# Editing a minibinder against a DUF370 domain-containing protein

Our target was a DUF370 domain-containing protein from Bacillota.

Target sequence: MFDVHLTTIKVIDIENNKVVIDSTFGEKEYVLDKIKNGVKFELPKYKSTLQYQEKNDICYVFTNNQGKKLFTALDSKLTQELLKIIS

Starting binder: SDEEKRELADFLEELIDEFERNSDYDSEARFALLLRILSDIMVFLRRVFSRSDPVYREIYGLLKRIYDDASDDFEKAIKLLIRILNILRS

This is the structural model for those sequences.
């Protein structure tokens, strides 16, 4: 629960052409065929008196064929699988 | 507490300043940074306010609006973050 500060990929459902994302603000669905690229990003460190500094700071920004940002996903097994599917 | 509210406000201001100073990042990096800001503020907000507090509810709503609307409208996101900052410092 404490590490849901970025979205994570919950399900990749190839048969039904969808990817389900879990986030701080709930679940969202995306059409798998419209996800065309994933760009790696390392998050900057924050000054923190409350110790919110990110230890795992690698994520990917996924975009459609027009370059519109769809969602971010923390690097994970499912994130790597999605990257392979769209490559 | 009042100290925690002040710390949250100062943290948010620093994040807004960083976001504006890094306007030369490509838009994917800025999008990822914005979503990280929302998540970090949300975690901090839950520690500062009771969930039943009207201030918590107002700030939560603004954060959710940024999340729902902010894929390519960073100027709107900044305006809403500044509004949150003003609430915290009122």
């Amino acid at each position: 629960m404490f590490d849901v500060h970025l979205t994570t990929i919950k399900v990749i459902d190839i048969e039904n052409n969808k990817v389900v994302i879990d986030s701080t603000f709930g679940e969202k669905e995306y059409v798998l065929d419209k996800i065309k690229n994933g760009v790696k990003f390392e998050l900057p460190k924050y000054k923190s008196t409350l110790q919110y500094q990110e230890k795992n700071d690698i994520c990917y920004v996924f975009t459609n064929n027009q370059g519109k940002k769809l969602f971010t996903a923390l690097d994970s097994k499912l994130t790597q699988e999605l990257l392979k599917i769209i490559s | 507490s009042d100290e925690e509210k002040r710390e949250l406000a100062d943290f948010l201001e620093e994040l807004i300043d960083e976001f504006e100073r890094n306007s030369d990042y490509d838009s994917e990096a800025r999008f990822a940074l914005l979503l990280r800001i929302l998540s970090d503020i949300m975690v901090f907000l839950r520690r500062v306010f009771s969930r039943s507090d009207p201030v918590y509810r107002e700030i939560y709503g603004l954060l959710k609006r940024i999340y729902d609307d902010a894929s390519d409208d960073f100027e709107k996101a900044i305006k809403l973050l500044i509004r949150i900052l003003n609430i915290l410092r009122s």

Every structure and binding outcome that follows is a model's prediction, computed rather than measured.

## 1. p.Phe31Tyr

Let's begin on the binder's second helix, where Phe31 rested against target Val61, Lys69, Phe71 and Thr72. Built from the starting design, our first incumbent, p.Phe31Tyr was predicted to bind neither more strongly nor more weakly. Tyrosine held only Lys69 and Phe71, so its added hydroxyl apparently offered no advantage. We kept phenylalanine.

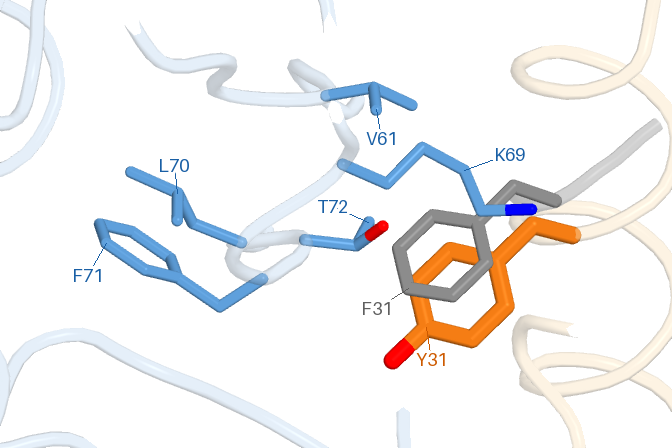
The p.Phe31Tyr edit beside target Val61, Lys69, Phe71 and Thr72, with the old side chain gray, the new one orange and target residues blue. Here and below, any dashes link polar atoms that lie close in one sampled model; a bond that most other predictions lack is treated as absent in the text.

## 2. p.Arg46Ile

Farther along that helix, binder Arg46 just grazed target Thr24. For p.Arg46Ile, the predicted strength of binding persisted, and the incumbent stayed. Isoleucine brushed target Val4, which binder Val43 now also contacted. In this pose, position 46 seemed too peripheral to matter much.

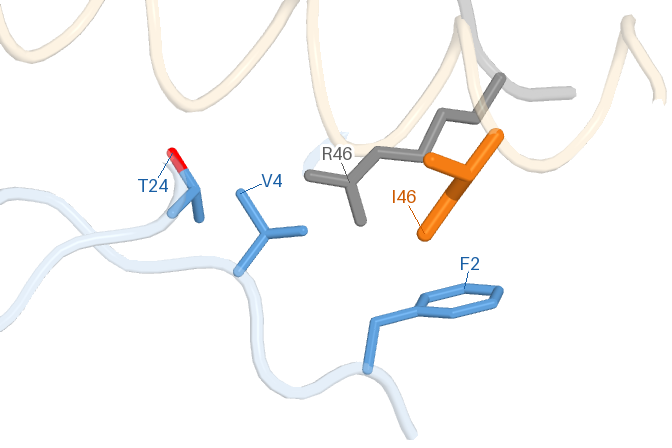
The p.Arg46Ile edit with target Phe2, Val4 and Thr24.

## 3. p.Glu28Leu

Near the start of helix 2, binder Glu28 lay against target Val61 and Lys69. The p.Glu28Leu variant was predicted to gain affinity, and it became the incumbent.

Leucine kept both neighbors and added target Val39 and Phe41, while the backbone of binder Ser71 formed a hydrogen bond to target Lys69. Notice how nonpolar the two valines and the phenylalanine make this patch. Leucine could probably cover it without the cost of stripping water from a charged group.

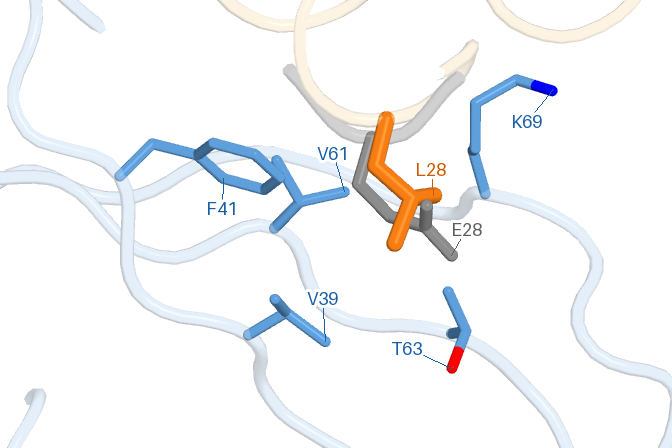
The p.Glu28Leu edit among target Val39, Phe41, Val61, Thr63 and Lys69.

## 4. p.Leu38Phe

Midway along helix 2, binder Leu38 leaned on target Phe25. When p.Leu38Phe was modeled, the complex was destabilized, so leucine stayed. The variant could not be placed reliably, leaving no contacts to interpret. A rigid, bulkier ring may have been hard to fit beside Phe25.

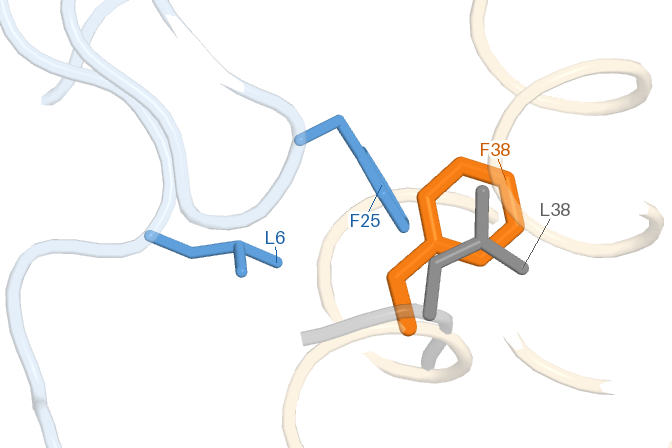
The p.Leu38Phe edit near target Leu6 and Phe25.

## 5. p.Leu15Ile

Over on helix 1, binder Leu15 touched target Tyr46. With p.Leu15Ile in place, the target was predicted to be engaged as well as by the incumbent, which we retained. Isoleucine had no consistent target contact, and binder Glu18 also left Tyr46. Those two contacts seemed dispensable.

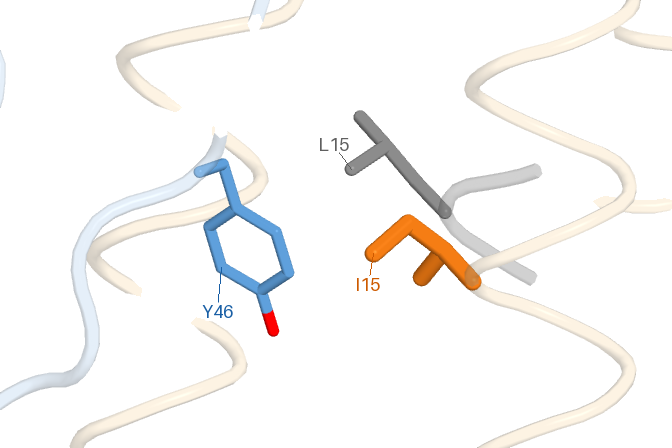
The p.Leu15Ile edit with target Tyr46.

## 6. p.Glu18Ile

One turn along, binder Glu18 sat against the same target Tyr46. The p.Glu18Ile variant came out as neither a stronger nor a weaker predicted binder, and was set aside. Isoleucine still met the ring. Unlike position 28, this site gave a nonpolar replacement for glutamate no new partners, which may explain the difference.

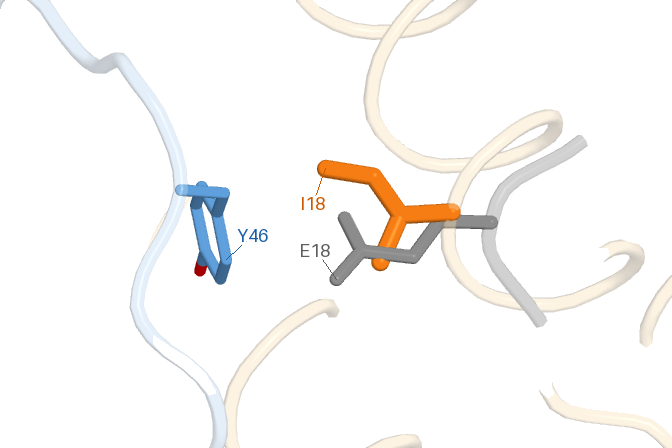
The p.Glu18Ile edit with target Tyr46.

## 7. p.Leu38Tyr

We return to binder Leu38 and its contact with target Phe25. For p.Leu38Tyr, the predicted strength of binding shrank sharply, and the incumbent stood. Again, no trustworthy pose emerged. Both aromatic replacements had fared poorly, suggesting limited room, and tyrosine's hydroxyl may have added a burial penalty.

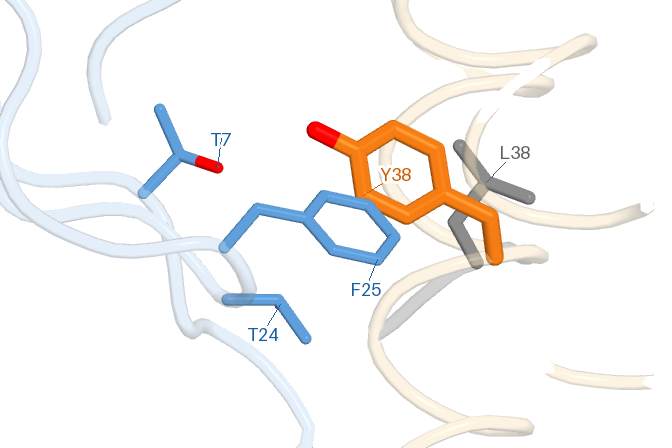
The p.Leu38Tyr edit near target Thr7, Thr24 and Phe25.

## 8. p.Arg36Ala

In the middle of helix 2, binder Arg36 lay along target Leu6, Leu43 and Tyr46 and made a salt bridge with target Asp57. The p.Arg36Ala variant was expected to keep the incumbent's affinity, and was not adopted. Alanine reached only Leu43. So a long side chain with a salt bridge apparently contributed little overall, perhaps because immobilizing and partly burying it cost as much as its contacts returned.

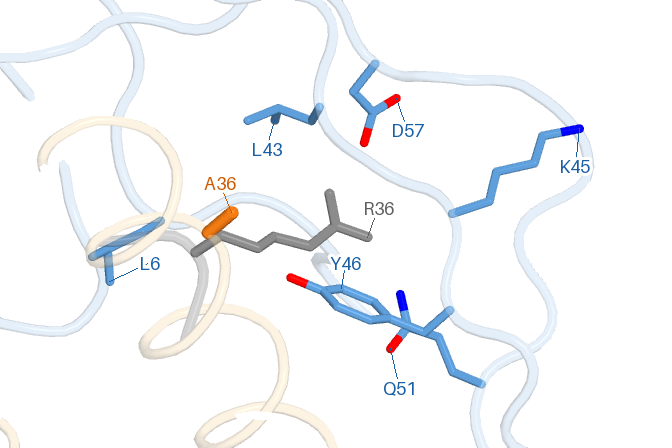
The p.Arg36Ala edit with target Leu6, Leu43, Tyr46 and Asp57.

## 9. p.Phe31Tyr

This edit came up again, now in the binder carrying Leu28, where Phe31 touched target Val61, Lys69, Leu70, Phe71 and Thr72. When it was modeled, the stability of the complex was essentially unaffected, and the incumbent remained.

Tyrosine kept all those neighbors except Leu70. Binder Arg47 gained a hydrogen bond to target Gln51, while binder Leu28 lost target Val61. These small shifts may have canceled out.

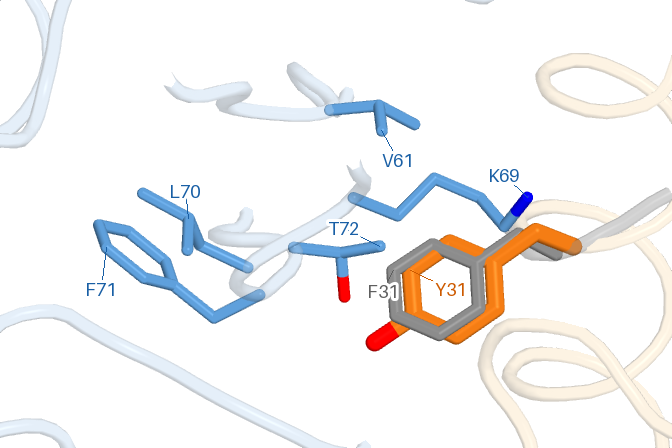
The p.Phe31Tyr edit among target Val61, Lys69, Leu70, Phe71 and Thr72.

## 10. p.Arg36His

Recall that binder Arg36 touched target Leu6, Leu43 and Tyr46 and paired with target Asp57. With p.Arg36His in place, the target was predicted to be engaged far better than by the incumbent, and we carried the edit forward.

Histidine nestled among target Thr7, Leu43, Cys59, Thr72, Ala73 and Leu74, and hydrogen-bonded to Thr72. Its compact ring, which can be neutral, plausibly suited this largely nonpolar pocket while satisfying a polar partner. Alanine would have left that space empty, and arginine had lain elsewhere.

The surroundings shifted too. Binder Phe11 and Ile37 gained target Tyr46, Phe11 left target Ser48, binder Glu18 left Tyr46, and the hydrogen bond from binder Ser71 to target Lys69 disappeared.

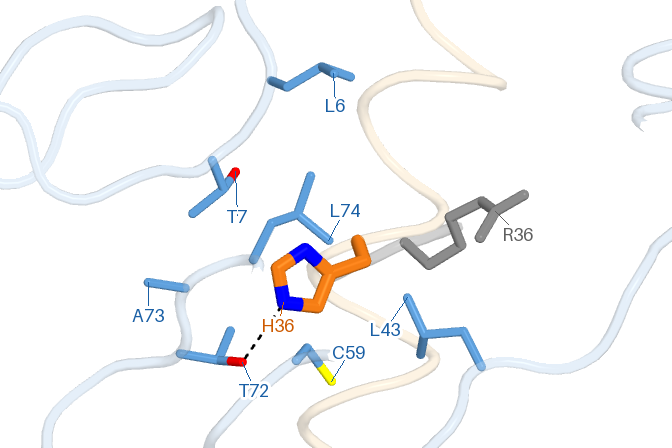
The p.Arg36His edit with target Thr7, Leu43, Cys59, Thr72, Ala73 and Leu74.

## 11. p.His36Asp

The next edit replaced binder His36, with its pocket contacts and its hydrogen bond to target Thr72. The p.His36Asp variant was much the weaker predicted binder, so histidine stayed. Aspartate touched only target Leu6 and Leu43, and binder Leu38 lost target Phe25. A short, charged side chain was probably both unable to fill the pocket and costly to bury.

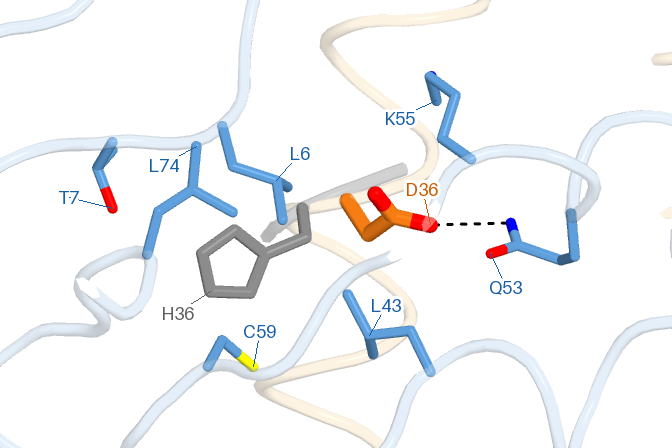
The p.His36Asp edit with target Leu6, Thr7, Leu43, Cys59 and Leu74.

## 12. p.Phe31Tyr

Now the same aromatic swap was made alongside His36, with binder Phe31 resting on target Val61, Lys69, Phe71 and Thr72. This time, the predicted strength of binding fell steeply, and the edit was dropped.

Tyrosine kept those neighbors, but binder His36 lost target Thr7 and Cys59 and its hydrogen bond to Thr72. An edit that had twice been neutral thus appeared to upset an arrangement that the earlier designs never had.

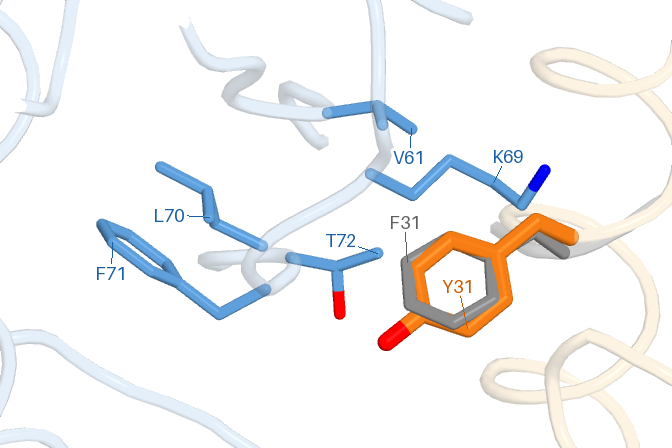
The p.Phe31Tyr edit beside target Val61, Lys69, Phe71 and Thr72.

## 13. p.Arg46Phe

In the current incumbent, binder Arg46 formed a salt bridge with target Asp3 and a hydrogen bond to its backbone. The p.Arg46Phe variant was predicted to lose a great deal of affinity, so arginine stayed.

Phenylalanine, unable to make either bond, settled on target Val4. Binder His36 again lost Thr7, Cys59 and its Thr72 hydrogen bond on the target. Arginine had been replaceable in round 2, but may have mattered once it reached Asp3.

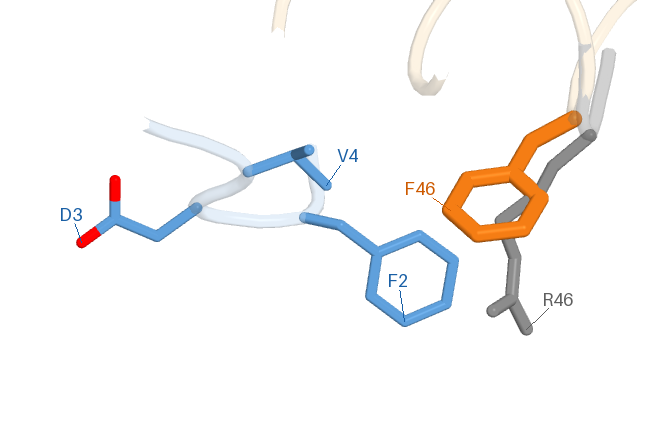
The p.Arg46Phe edit with target Phe2, Asp3 and Val4.

## 14. p.Leu35Met

Binder Leu35, next door to the histidine, contacted target Thr72. When p.Leu35Met was modeled, the complex was strongly destabilized, and we kept the incumbent. Methionine still touched Thr72, yet binder His36 lost its hydrogen bond there, along with target Thr7 and Cys59. Leucine's particular shape may have helped seat its neighbor.

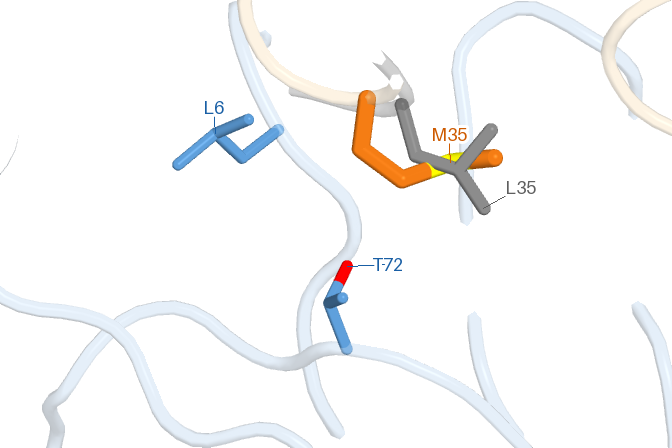
The p.Leu35Met edit near target Leu6 and Thr72.

## 15. p.Leu8Met

Back on helix 1, binder Leu8 had no lasting contact with the target. With p.Leu8Met in place, the target was predicted to be engaged far worse than by the incumbent, which stayed.

Methionine reached target Tyr46, while binder Leu33 lost it. Binder His36 left target Thr7 and Cys59 and hydrogen-bonded to the backbone of target Pro44. The interface seemed to have shifted, though the contacts did not reveal why so mild an edit would move it.

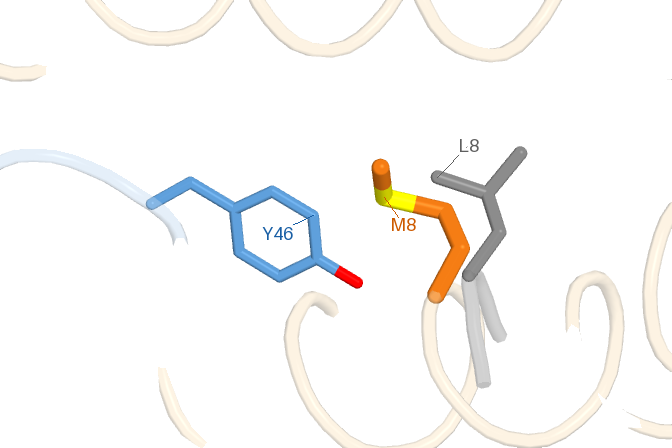
The p.Leu8Met edit with target Tyr46, the old binder superimposed on the new pose.

## 16. p.Arg46Asn

Here we revisit binder Arg46 and its bonds to target Asp3. The p.Arg46Asn variant was a far weaker predicted binder and was discarded. Asparagine only skimmed target Met1 and Val4, and binder His36 lost the same contacts as in round 13. Polarity alone seemed insufficient, and bridging to Asp3 probably needed arginine's length and charge.

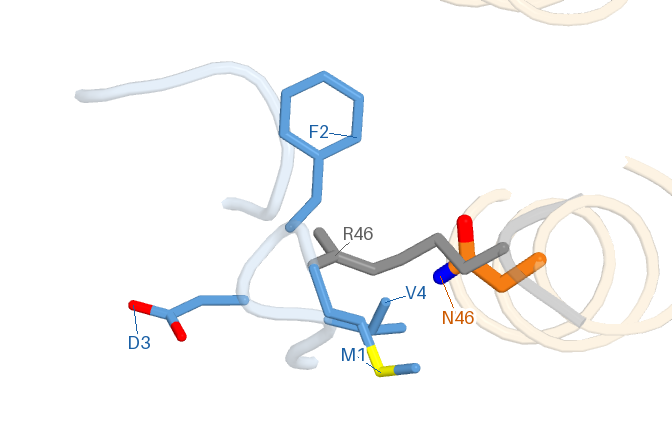
The p.Arg46Asn edit with target Met1, Phe2, Asp3 and Val4.

## 17. p.Ser27Asp

At the start of helix 2, binder Ser27 made glancing contact with target Lys69. For p.Ser27Asp, the predicted strength of binding dropped greatly, so serine remained.

Aspartate did form a salt bridge with Lys69. However, binder His36 left target Thr7 and Cys59, and binder Phe11 left target Tyr46. A new charge pair at the edge apparently could not offset those losses.

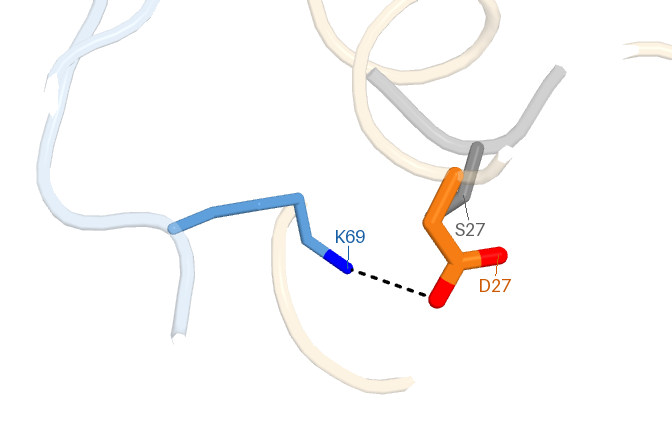
The p.Ser27Asp edit with target Lys69.

## 18. p.Leu35Tyr

Consider once more binder Leu35, against target Thr72. The p.Leu35Tyr variant was expected to lose much of its affinity, and the incumbent held. Tyrosine touched both Thr72 and target Thr7, while binder His36 lost Thr7, Cys59 and its Thr72 hydrogen bond. The ring may have intruded on histidine's space, although methionine had caused the same losses without reaching Thr7.

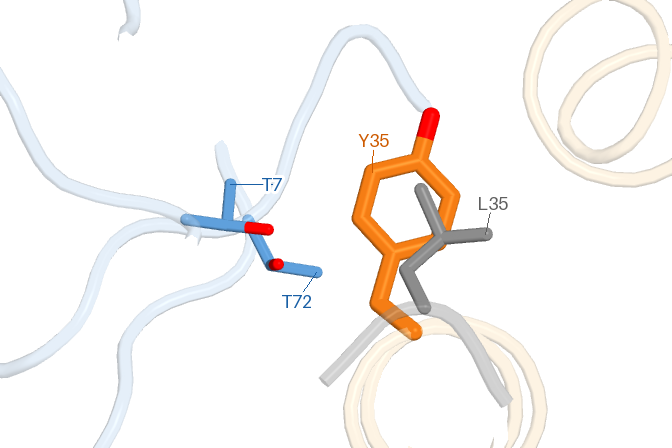
The p.Leu35Tyr edit near target Thr7 and Thr72.

## What this target wants from a binder

The best design was the incumbent from round 10, p.Glu28Leu + p.Arg36His. It had a confidently modeled interface and was predicted to bind far better than the starting design.

Final binder: SDEEKRELADFLEELIDEFERNSDYDSLARFALLLHILSDIMVFLRRVFSRSDPVYREIYGLLKRIYDDASDDFEKAIKLLIRILNILRS

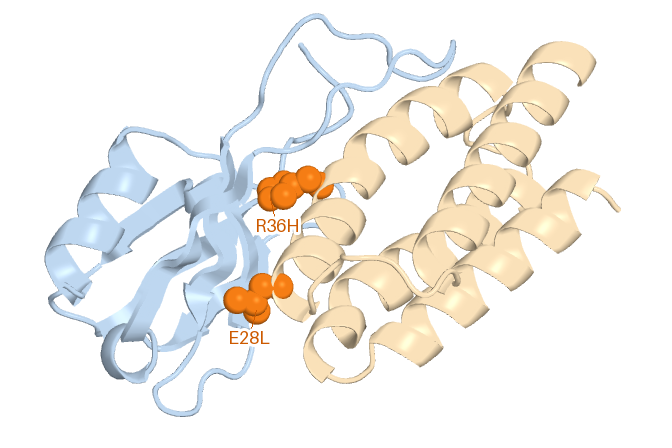
The final complex, with the target pale blue, the binder pale orange and the side chains changed by p.Glu28Leu + p.Arg36His as orange spheres.

So what did the predictions favor? Above all, they favored histidine at binder position 36, tucked among target Leu43, Cys59 and Leu74 and hydrogen-bonded to Thr72. They also favored nonpolar leucine at binder position 28, against target Val39 and Phe41.

Around those anchors, they favored keeping the binder's Phe31 and Leu35 beside target Thr72, its Leu38 against target Phe25, and its long, positive Arg46 at target Asp3. Helix 3 also covered target Phe25 through binder Tyr60, Leu63, Lys64 and Tyr67, but those positions went untested. Edits at binder positions 15 and 18 made little difference before histidine arrived.

The predictions argued against aromatic rings at binder position 38, aspartate at 36, and any new contact that came at histidine's expense. Every edit from round 12 onward, even a distant or conservative one, pulled binder His36 away from target Thr7 and Cys59. Those setbacks may therefore reflect one delicate modeled pose as much as the needs of each position, and the designs that fared best in prediction would likely be those that left that histidine seated.